An acidic helix beside an exposed strand poses a mixed chemical problem: a binder must accommodate carboxylates, satisfy backbone hydrogen-bonding groups and cover hydrophobic side chains. This site belongs to a bacterial antibiotic biosynthesis monooxygenase, and the binder is a nanobody. All structures and binding outcomes here are predicted, not measured.

Target: MILRSWHGVVPSRLGDAFDLYFRKVVIDEIEDLPGNLGVFFRLETQGEFTHIFLITYWDCWASIRRFAGANAHMAVTYPDDLKYELISDPIVLHQECLTIQPWYGES

Starting nanobody: EVQLVESGGGLVQPGGSLRLSCAASGFTLSDYHMAWYRQAPGKGRELVAGIIGRGRIYYADSVKGRFTISRDNAKNTLYLQMNSLRPEDTAVYYCAARPRGTSGYLYDFRYWGQGTLVTVSS

Co-folded model of the target and the binder:
Amino acid sequence: MILRSWHGVVPSRLGDAFDLYFRKVVIDEIEDLPGNLGVFFRLETQGEFTHIFLITYWDCWASIRRFAGANAHMAVTYPDDLKYELISDPIVLHQECLTIQPWYGES
Amino acid sequence: EVQLVESGGGLVQPGGSLRLSCAASGFTLSDYHMAWYRQAPGKGRELVAGIIGRGRIYYADSVKGRFTISRDNAKNTLYLQMNSLRPEDTAVYYCAARPRGTSGYLYDFRYWGQGTLVTVSS
């Protein structure tokens, strides 16, 4: 299993609107992709910025490449991200993981 | 309070058909990942079919082409149409639900019904 970690920020005044957009559009699309095994995400307001932390779980590299394209270590951009003034980390981290059950609860 | 109530189980002959229903209350069914599991005597619980994400449908290999999962959002009800039933389909069938857009493993279902028994025998 492969973990894909990403971080971004939006202005806090847009944080609630982005939370709805993120859950209904971004997370919902990711959960529909073949080979996706789940997500962990959290939005945290820290002063004037709302931080977005996202980890997506995948069965294999081929599934990640179908999602992210040939440049799999680059962040995926969505058309409406600009409406929320998103500042995305352009690089994502990948980690191979043999066990994630303490994260998920029961298997 | 989230509740799932299965119905439609019973005794059926091999080759027969049966439709299971899962009435959901306390949530809107389309906001959840939904699945059917089964547990045969002396065996573990296994995933049979699911509606995941926006409508991605999964079937276990053992039931592909014979079973059809569906939902009626107006009735807030999940269905499992089971055709060409075999003795090895004998099990207690469980409805399961997981909220969409939440952190965690995609197939770690949080809510379970009490089950409905399906017996396939001559």
């Amino acid at each position: 299993m492969i973990l894909r970690s990403w971080h971004g920020v939006v202005p806090s005044r847009l944080g609630d609107a982005f939370d709805l957009y993120f859950r209904k559009v971004v997370i919902d699309e990711i959960e529909d992709l073949p080979g996706n095994l789940g997500v962990f995400f959290r939005l945290e307001t820290q002063g004037e910025f709302t931080h977005i932390f996202l980890i997506t779980y995948w069965d294999c590299w081929a599934s990640i490449r179908r999602f992210a394209g040939a440049n799999a270590h680059m962040a995926v951009t969505y058309p409406d991200d600009l409406k929320y003034e998103l500042i995305s980390d352009p690089i994502v981290l990948h980690q191979e993981c043999l066990t994630i059950q303490p994260w998920y609860g029961e298997s | 309070e989230v509740q799932l109530v299965e119905s439609g189980g019973g005794l059926v002959q091999p080759g027969g058909s049966l439709r299971l229903s899962c009435a959901a209350s306390g949530f809107t069914l389309s906001d959840y990942h939904m699945a059917w599991y089964r547990q045969a005597p002396g065996k573990g619980r296994e995933l049979v079919a699911g509606i995941i994400g926006r409508g991605r449908i999964y079937y276990a290999d053992s039931v592909k082409g014979r079973f059809t999962i569906s939902r009626d959002n107006a009735k807030n009800t999940l269905y499992l149409q089971m055709n060409s039933l075999r003795p090895e389909d004998t099990a207690v069938y469980y409805c399961a639900a997981r909220p969409r857009g939440t952190s965690g493993y995609l197939y770690d279902f949080r809510y379970w019904g009490q089950g409905t028994l399906v017996t396939v025998s001559s």

Numbering runs sequentially along each chain, not by an antibody scheme. Each round makes substitutions in the incumbent, the best nanobody so far.

Round 1 makes R100Y in CDR3, where the arginine forms a salt bridge with target D28. The variant is predicted to bind far less strongly than the incumbent. No reliable pose emerges, but losing a positive charge beside the acidic helix is a plausible cause. R100 stays.

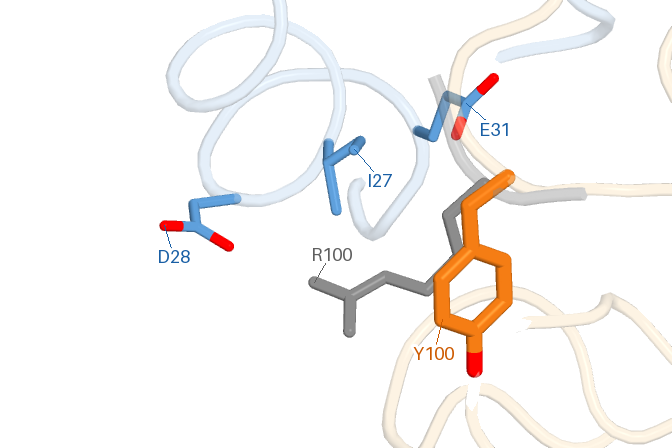
R100Y beside target I27, D28 and E31, with the old side chain gray, the new one orange and target residues blue. Throughout, dashed lines are the polar contacts of just the one model drawn; only those that persist from model to model count as bonds in the text.

Round 2 pairs H33K in CDR1 with I52R in CDR2. H33 hydrogen-bonds to target E31, while I52 only grazes target E31 and D32. With both substitutions, binding is expected to be better, and both carry forward. K33 and binder R98 now form salt bridges with E31, while R52 rests against D32 and takes over binder R56's bond to the E31 backbone. Added positive charge probably suits the helix, though neither substitution can be credited alone.

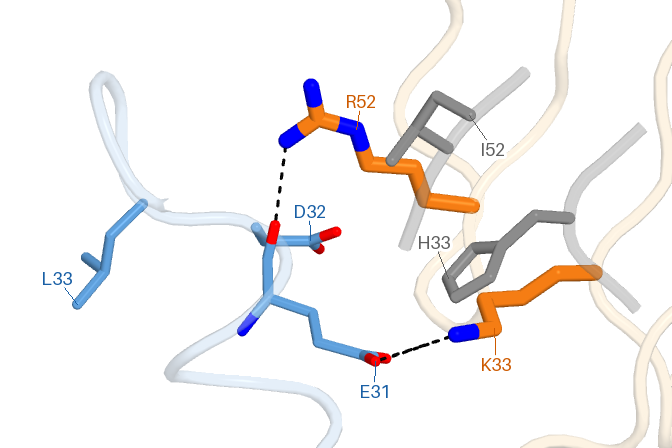
H33K and I52R beside target E31, D32 and L33.

Round 3 combines R54N in CDR2 with L106F in CDR3. R54 lies against target D28, E29 and D32; L106 packs and pairs backbones with target L37. Where these substitutions are made, predicted affinity slips, so neither is kept. F106 preserves the L37 contacts while N54 scarcely reaches D32, which points toward the shorter, neutral asparagine as the cause.

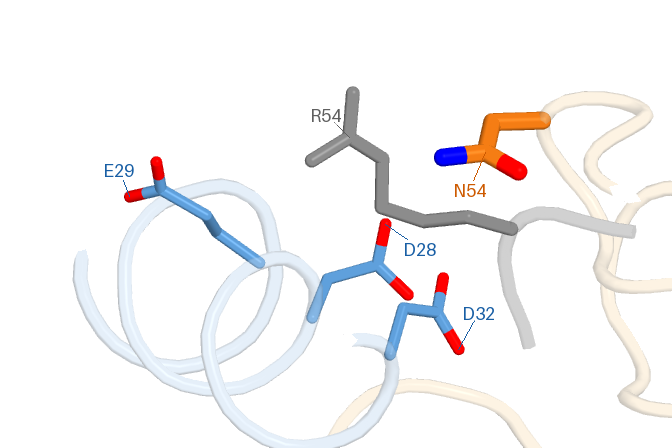
R54N beside target D28, E29 and D32.

Round 4 makes K33R and, in CDR3, G101E. K33 pairs with target E31, and the G101 backbone hydrogen-bonds to target R23. The computed verdict is severe impairment, and the incumbent stands. The variant cannot be placed with confidence. A new carboxylate near the acidic helix may be repelled, but the two effects are not separated.

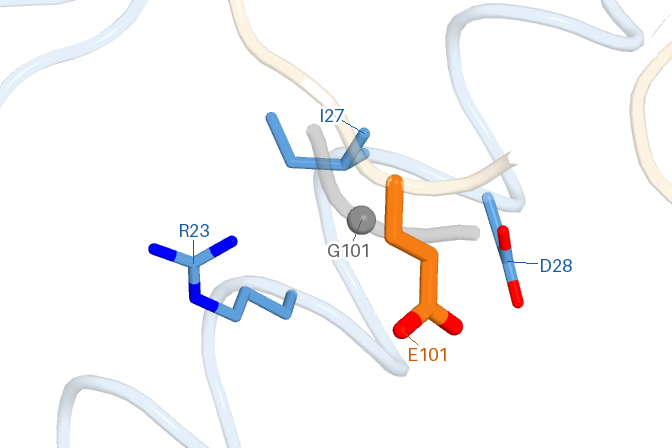
G101E beside target R23, I27 and D28.

Round 5 tries R54K and G101M, replacing the arginine lying along target D28, E29 and D32 and the glycine bonded to target R23. The variant shows much poorer predicted binding and is dropped. Its pose is uncertain. Lysine keeps the charge, so arginine's shape or glycine's small size may matter.

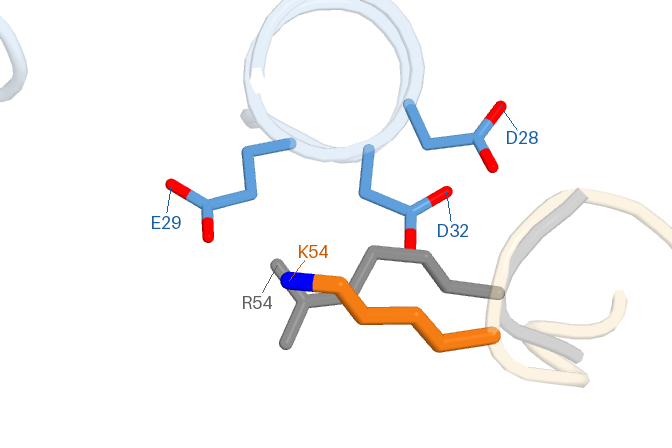
R54K laid onto the earlier design's pose, beside target D28, E29 and D32.

Round 6 introduces R52Y and Y105P. R52 contacts target E31 and D32, and Y105 in CDR3 sits against target F40, Y57 and Q101. In the model, this variant seems to bind far less strongly than the incumbent, which stays. Y52 merely brushes D32, and P105 hardly meets target L37 and G38. Lost aromatic packing, proline's backbone constraint and the lost charge could each contribute.

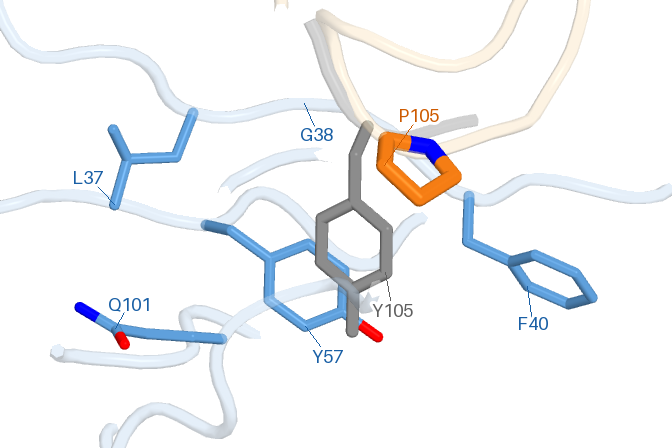
Y105P beside target L37, G38, F40, Y57 and Q101.

Round 7 makes Y105F and L106F, at the positions that cover target F40, Y57 and Q101 and target L37, respectively. With this pair, binding is expected to be better, and the variant becomes the incumbent. F105 retains F40 and Y57, F106 retains the L37 contacts, and binder G53 gains a backbone hydrogen bond to target D32. Phenyl rings plausibly suit this hydrophobic patch, though their individual contributions are unknown.

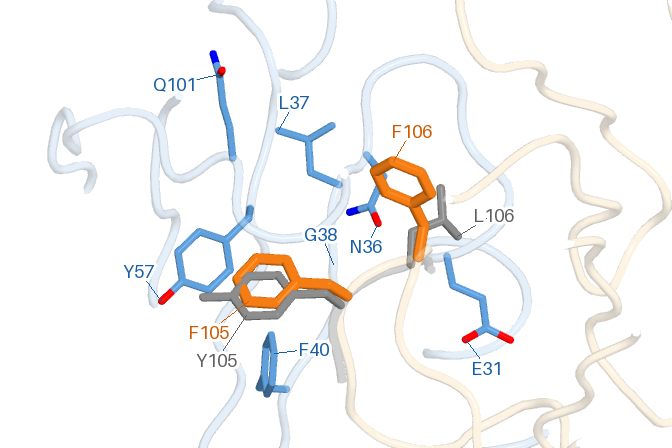
Y105F and L106F among target residues including L37, F40, Y57 and Q101.

Round 8 combines R56V in CDR2 with R100Y. R56 hydrogen-bonds to the backbone of target D32 and L33 and touches P34; R100 pairs with target D28. Modelled affinity falls steeply, so both arginines stay. V56 finds no lasting contact, and Y100 only skims target D28 and E31. A new salt bridge from binder R52 to D32 apparently cannot compensate.

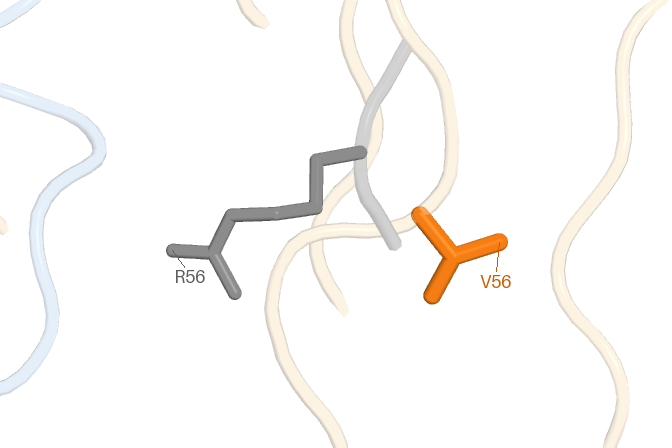
R56V, with the old binder laid onto the new pose.

Round 9 tests R54N alone. In this incumbent, R54 lies across target D28, E29 and D32 and forms a salt bridge with D28. The predicted verdict is major impairment, and R54 is retained. N54 keeps only the packing and backbone hydrogen bond with D32, suggesting that this position needs reach and charge to engage the rest of the helix.

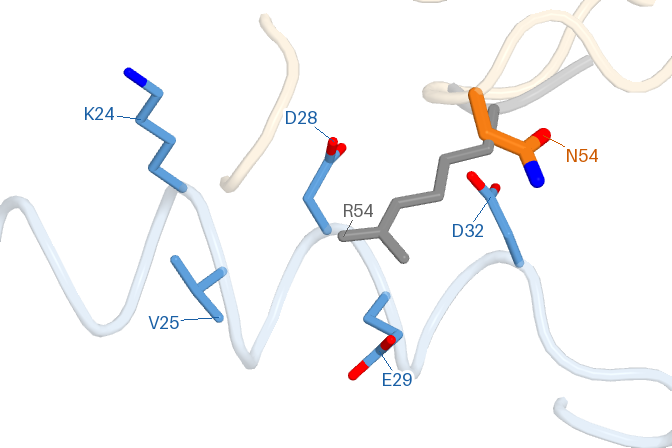
R54N beside target K24, V25, D28, E29 and D32.

Round 10 makes Y107V in CDR3, where the tyrosine leans on target W103. The variant shows poorer computed binding and is set aside. V107 has no persistent contact, and binder G53 loses its bond to target D32. Valine probably offers this aromatic target loop too little surface.

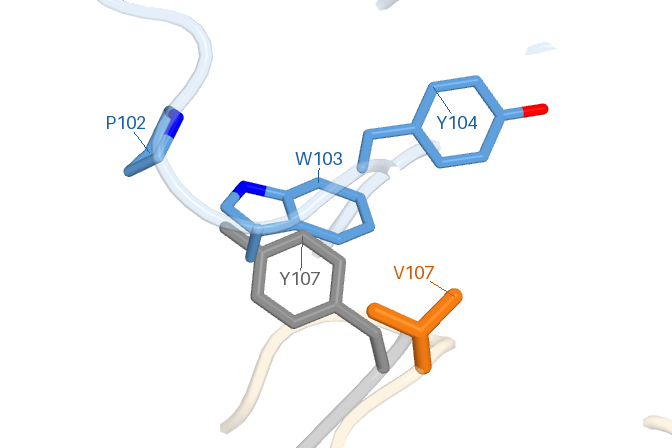
Y107V beside target P102, W103 and Y104.

Round 11 tries S103A in CDR3. The serine touches target F40 and hydrogen-bonds to the backbone of target F41. The variant is predicted to bind about as strongly as the incumbent, which stays. A103 nestles against both phenylalanines, so nonpolar contact may offset the missing hydrogen bond.

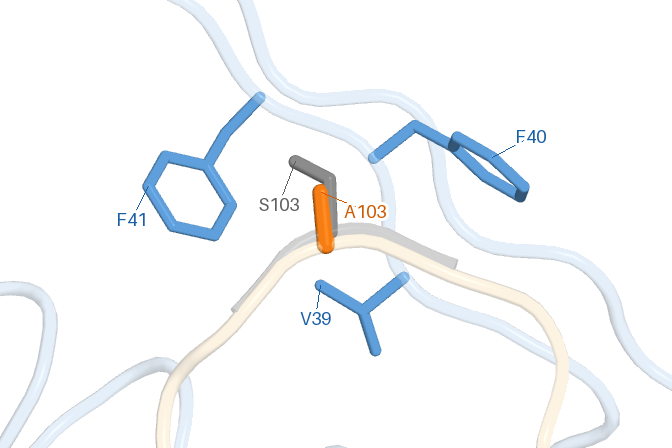
S103A beside target V39, F40 and F41.

Round 12 makes R52I, restoring the starting residue. R52 bonds to the backbone of target E31 and rests on target D32. With isoleucine, binding is expected to be better, giving a new incumbent. I52 makes only glancing contact with E31, but CDR2 rearranges its contacts: R56 regains the E31 backbone, and the G55 and R56 backbones bond to D32, while G53 loses its bond and R54 some packing. The benefit seems indirect, perhaps because R52 competes with R56 for the same backbone group.

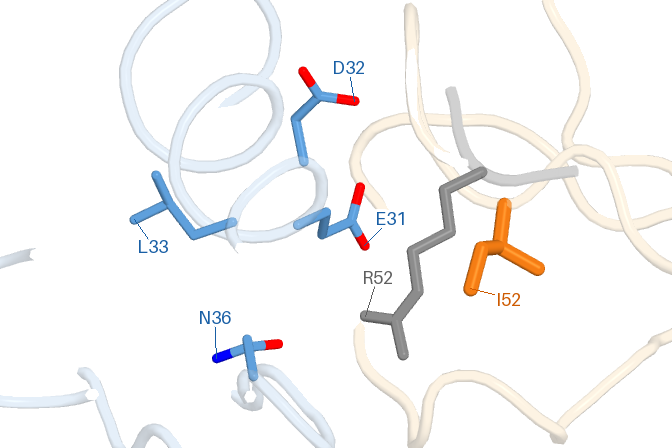
R52I beside target E31, D32, L33 and N36.

Round 13 pairs G101I with F106L. G101 bonds through its backbone to target R23, and F106 engages target L37. Where both are made, predicted affinity drops sharply, and neither is kept. L106 holds the L37 contacts. I101 touches target R23, I27 and D28 and bonds to E31, but E31 loses its packing with binder K33 and its salt bridge with binder R98. Bulk at 101 may disturb this charged network.

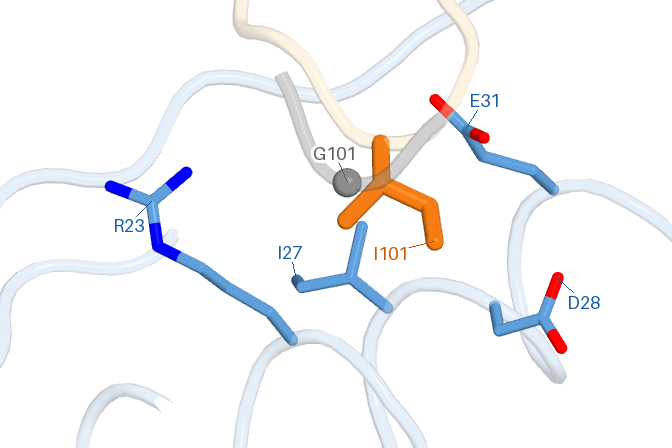
G101I beside target R23, I27, D28 and E31.

Round 14 introduces R56M and G104I. R56 hydrogen-bonds to the backbone of target E31, L33 and N36, while G104 in CDR3 pairs backbones with target V39. The modelled verdict is severe impairment, leaving the incumbent in place. With no trustworthy pose, lost hydrogen-bond donors and crowding at the strand are only candidate explanations.

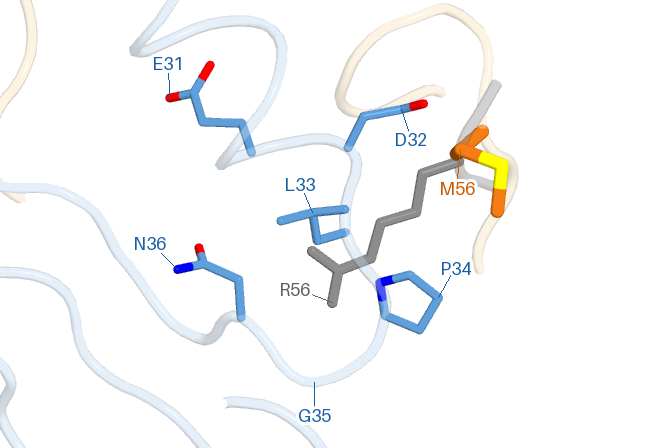
R56M laid onto the earlier design's pose, beside target E31 through N36.

Round 15 makes F105V and Y107V. F105 covers target F40 and Y57, and Y107 now rests on target Y104. The variant shows far poorer predicted binding and is discarded. V105 touches target Y57 and W103 but loses F40, while V107 still reaches Y104. The smaller side chains probably cover this aromatic surface less fully.

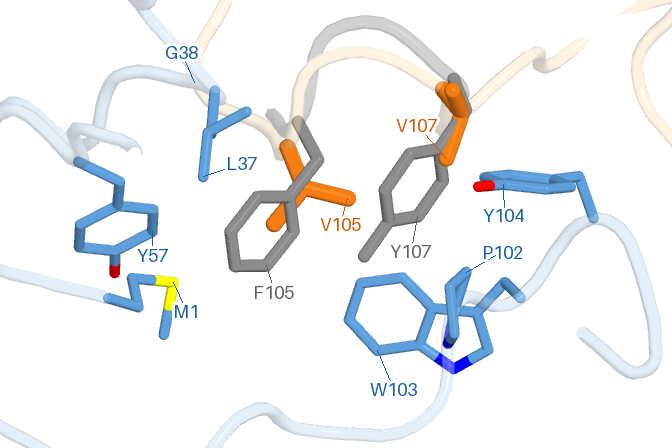
F105V and Y107V among target residues including L37, Y57, W103 and Y104.

Round 16 tests G104L alone, at the glycine whose backbone pairs with target V39. The variant is predicted to bind much less strongly than the incumbent, so G104 stays. No dependable pose is found. As with isoleucine, a bulky side chain here may keep the backbones apart.

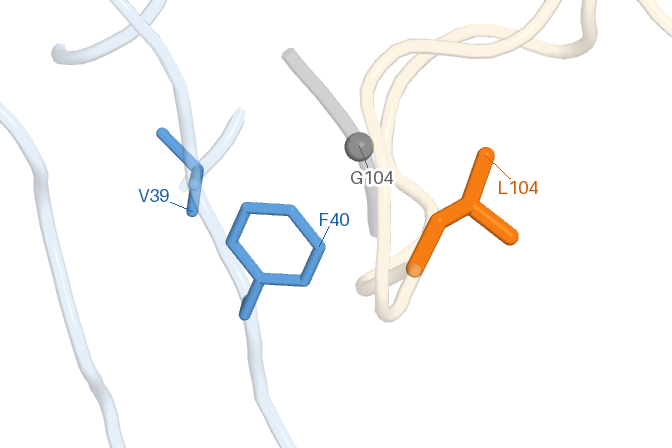
G104L laid onto the earlier design's pose, beside target V39 and F40.

Round 17 makes R56Y, replacing the arginine bonded to the backbone of target E31, L33 and N36. With tyrosine, binding is expected to be far poorer, and R56 stays. Y56 makes no stable contact and binder G55 loses its bond to target D32, although binder R100 gains a salt bridge there. Like valine and methionine, tyrosine presumably cannot replace arginine's spread of hydrogen-bond donors.

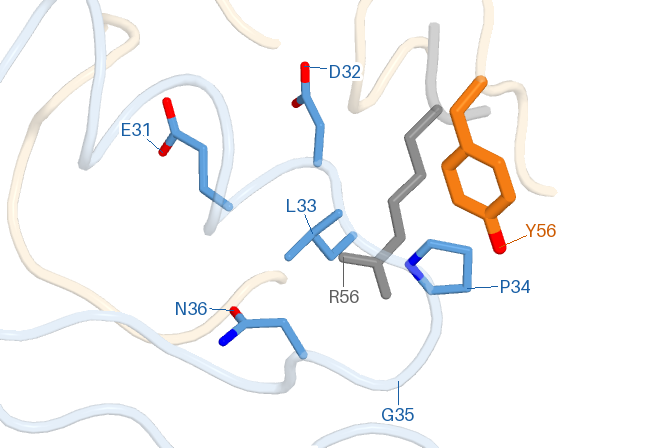
R56Y beside target E31 through N36.

The best design overall carries H33K, Y105F and L106F. It has a confidently modelled interface and is predicted to bind far better than the start.

Final nanobody: EVQLVESGGGLVQPGGSLRLSCAASGFTLSDYKMAWYRQAPGKGRELVAGIIGRGRIYYADSVKGRFTISRDNAKNTLYLQMNSLRPEDTAVYYCAARPRGTSGFFYDFRYWGQGTLVTVSS

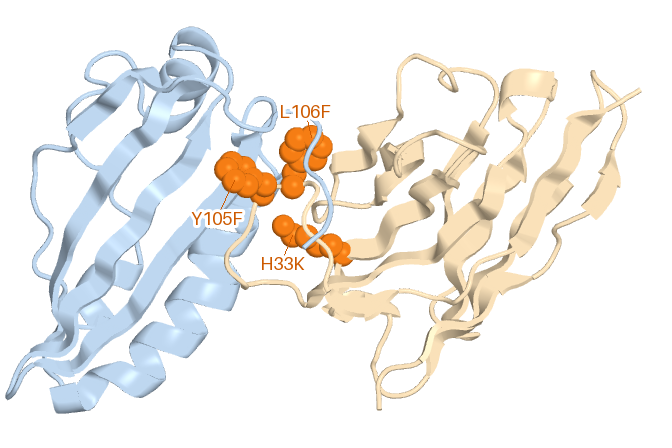
The final complex, with the target pale blue, the binder pale orange and side chains that differ from the start as orange spheres.

Against the target's acidic helix, the predictions favor long, positive binder side chains: K33 and R98 at target E31, R54 and R100 at target D28, and R56 at the backbone where the helix ends. Every variant that removes the charge at 54, 56 or 100 fares worse. Placement matters too, since isoleucine is preferred to arginine at binder position 52.

Along the strand and its hydrophobic surroundings, the predictions favor backbone pairing by binder G104 and F106 with target V39 and L37, and aromatic side chains: F105 on target F40 and Y57, and Y107 on the target loop around W103 and Y104. Binder position 103 accepts serine or alanine. The changes to avoid are large side chains in place of binder G101 or G104, and small ones in place of the rings at 105 and 107.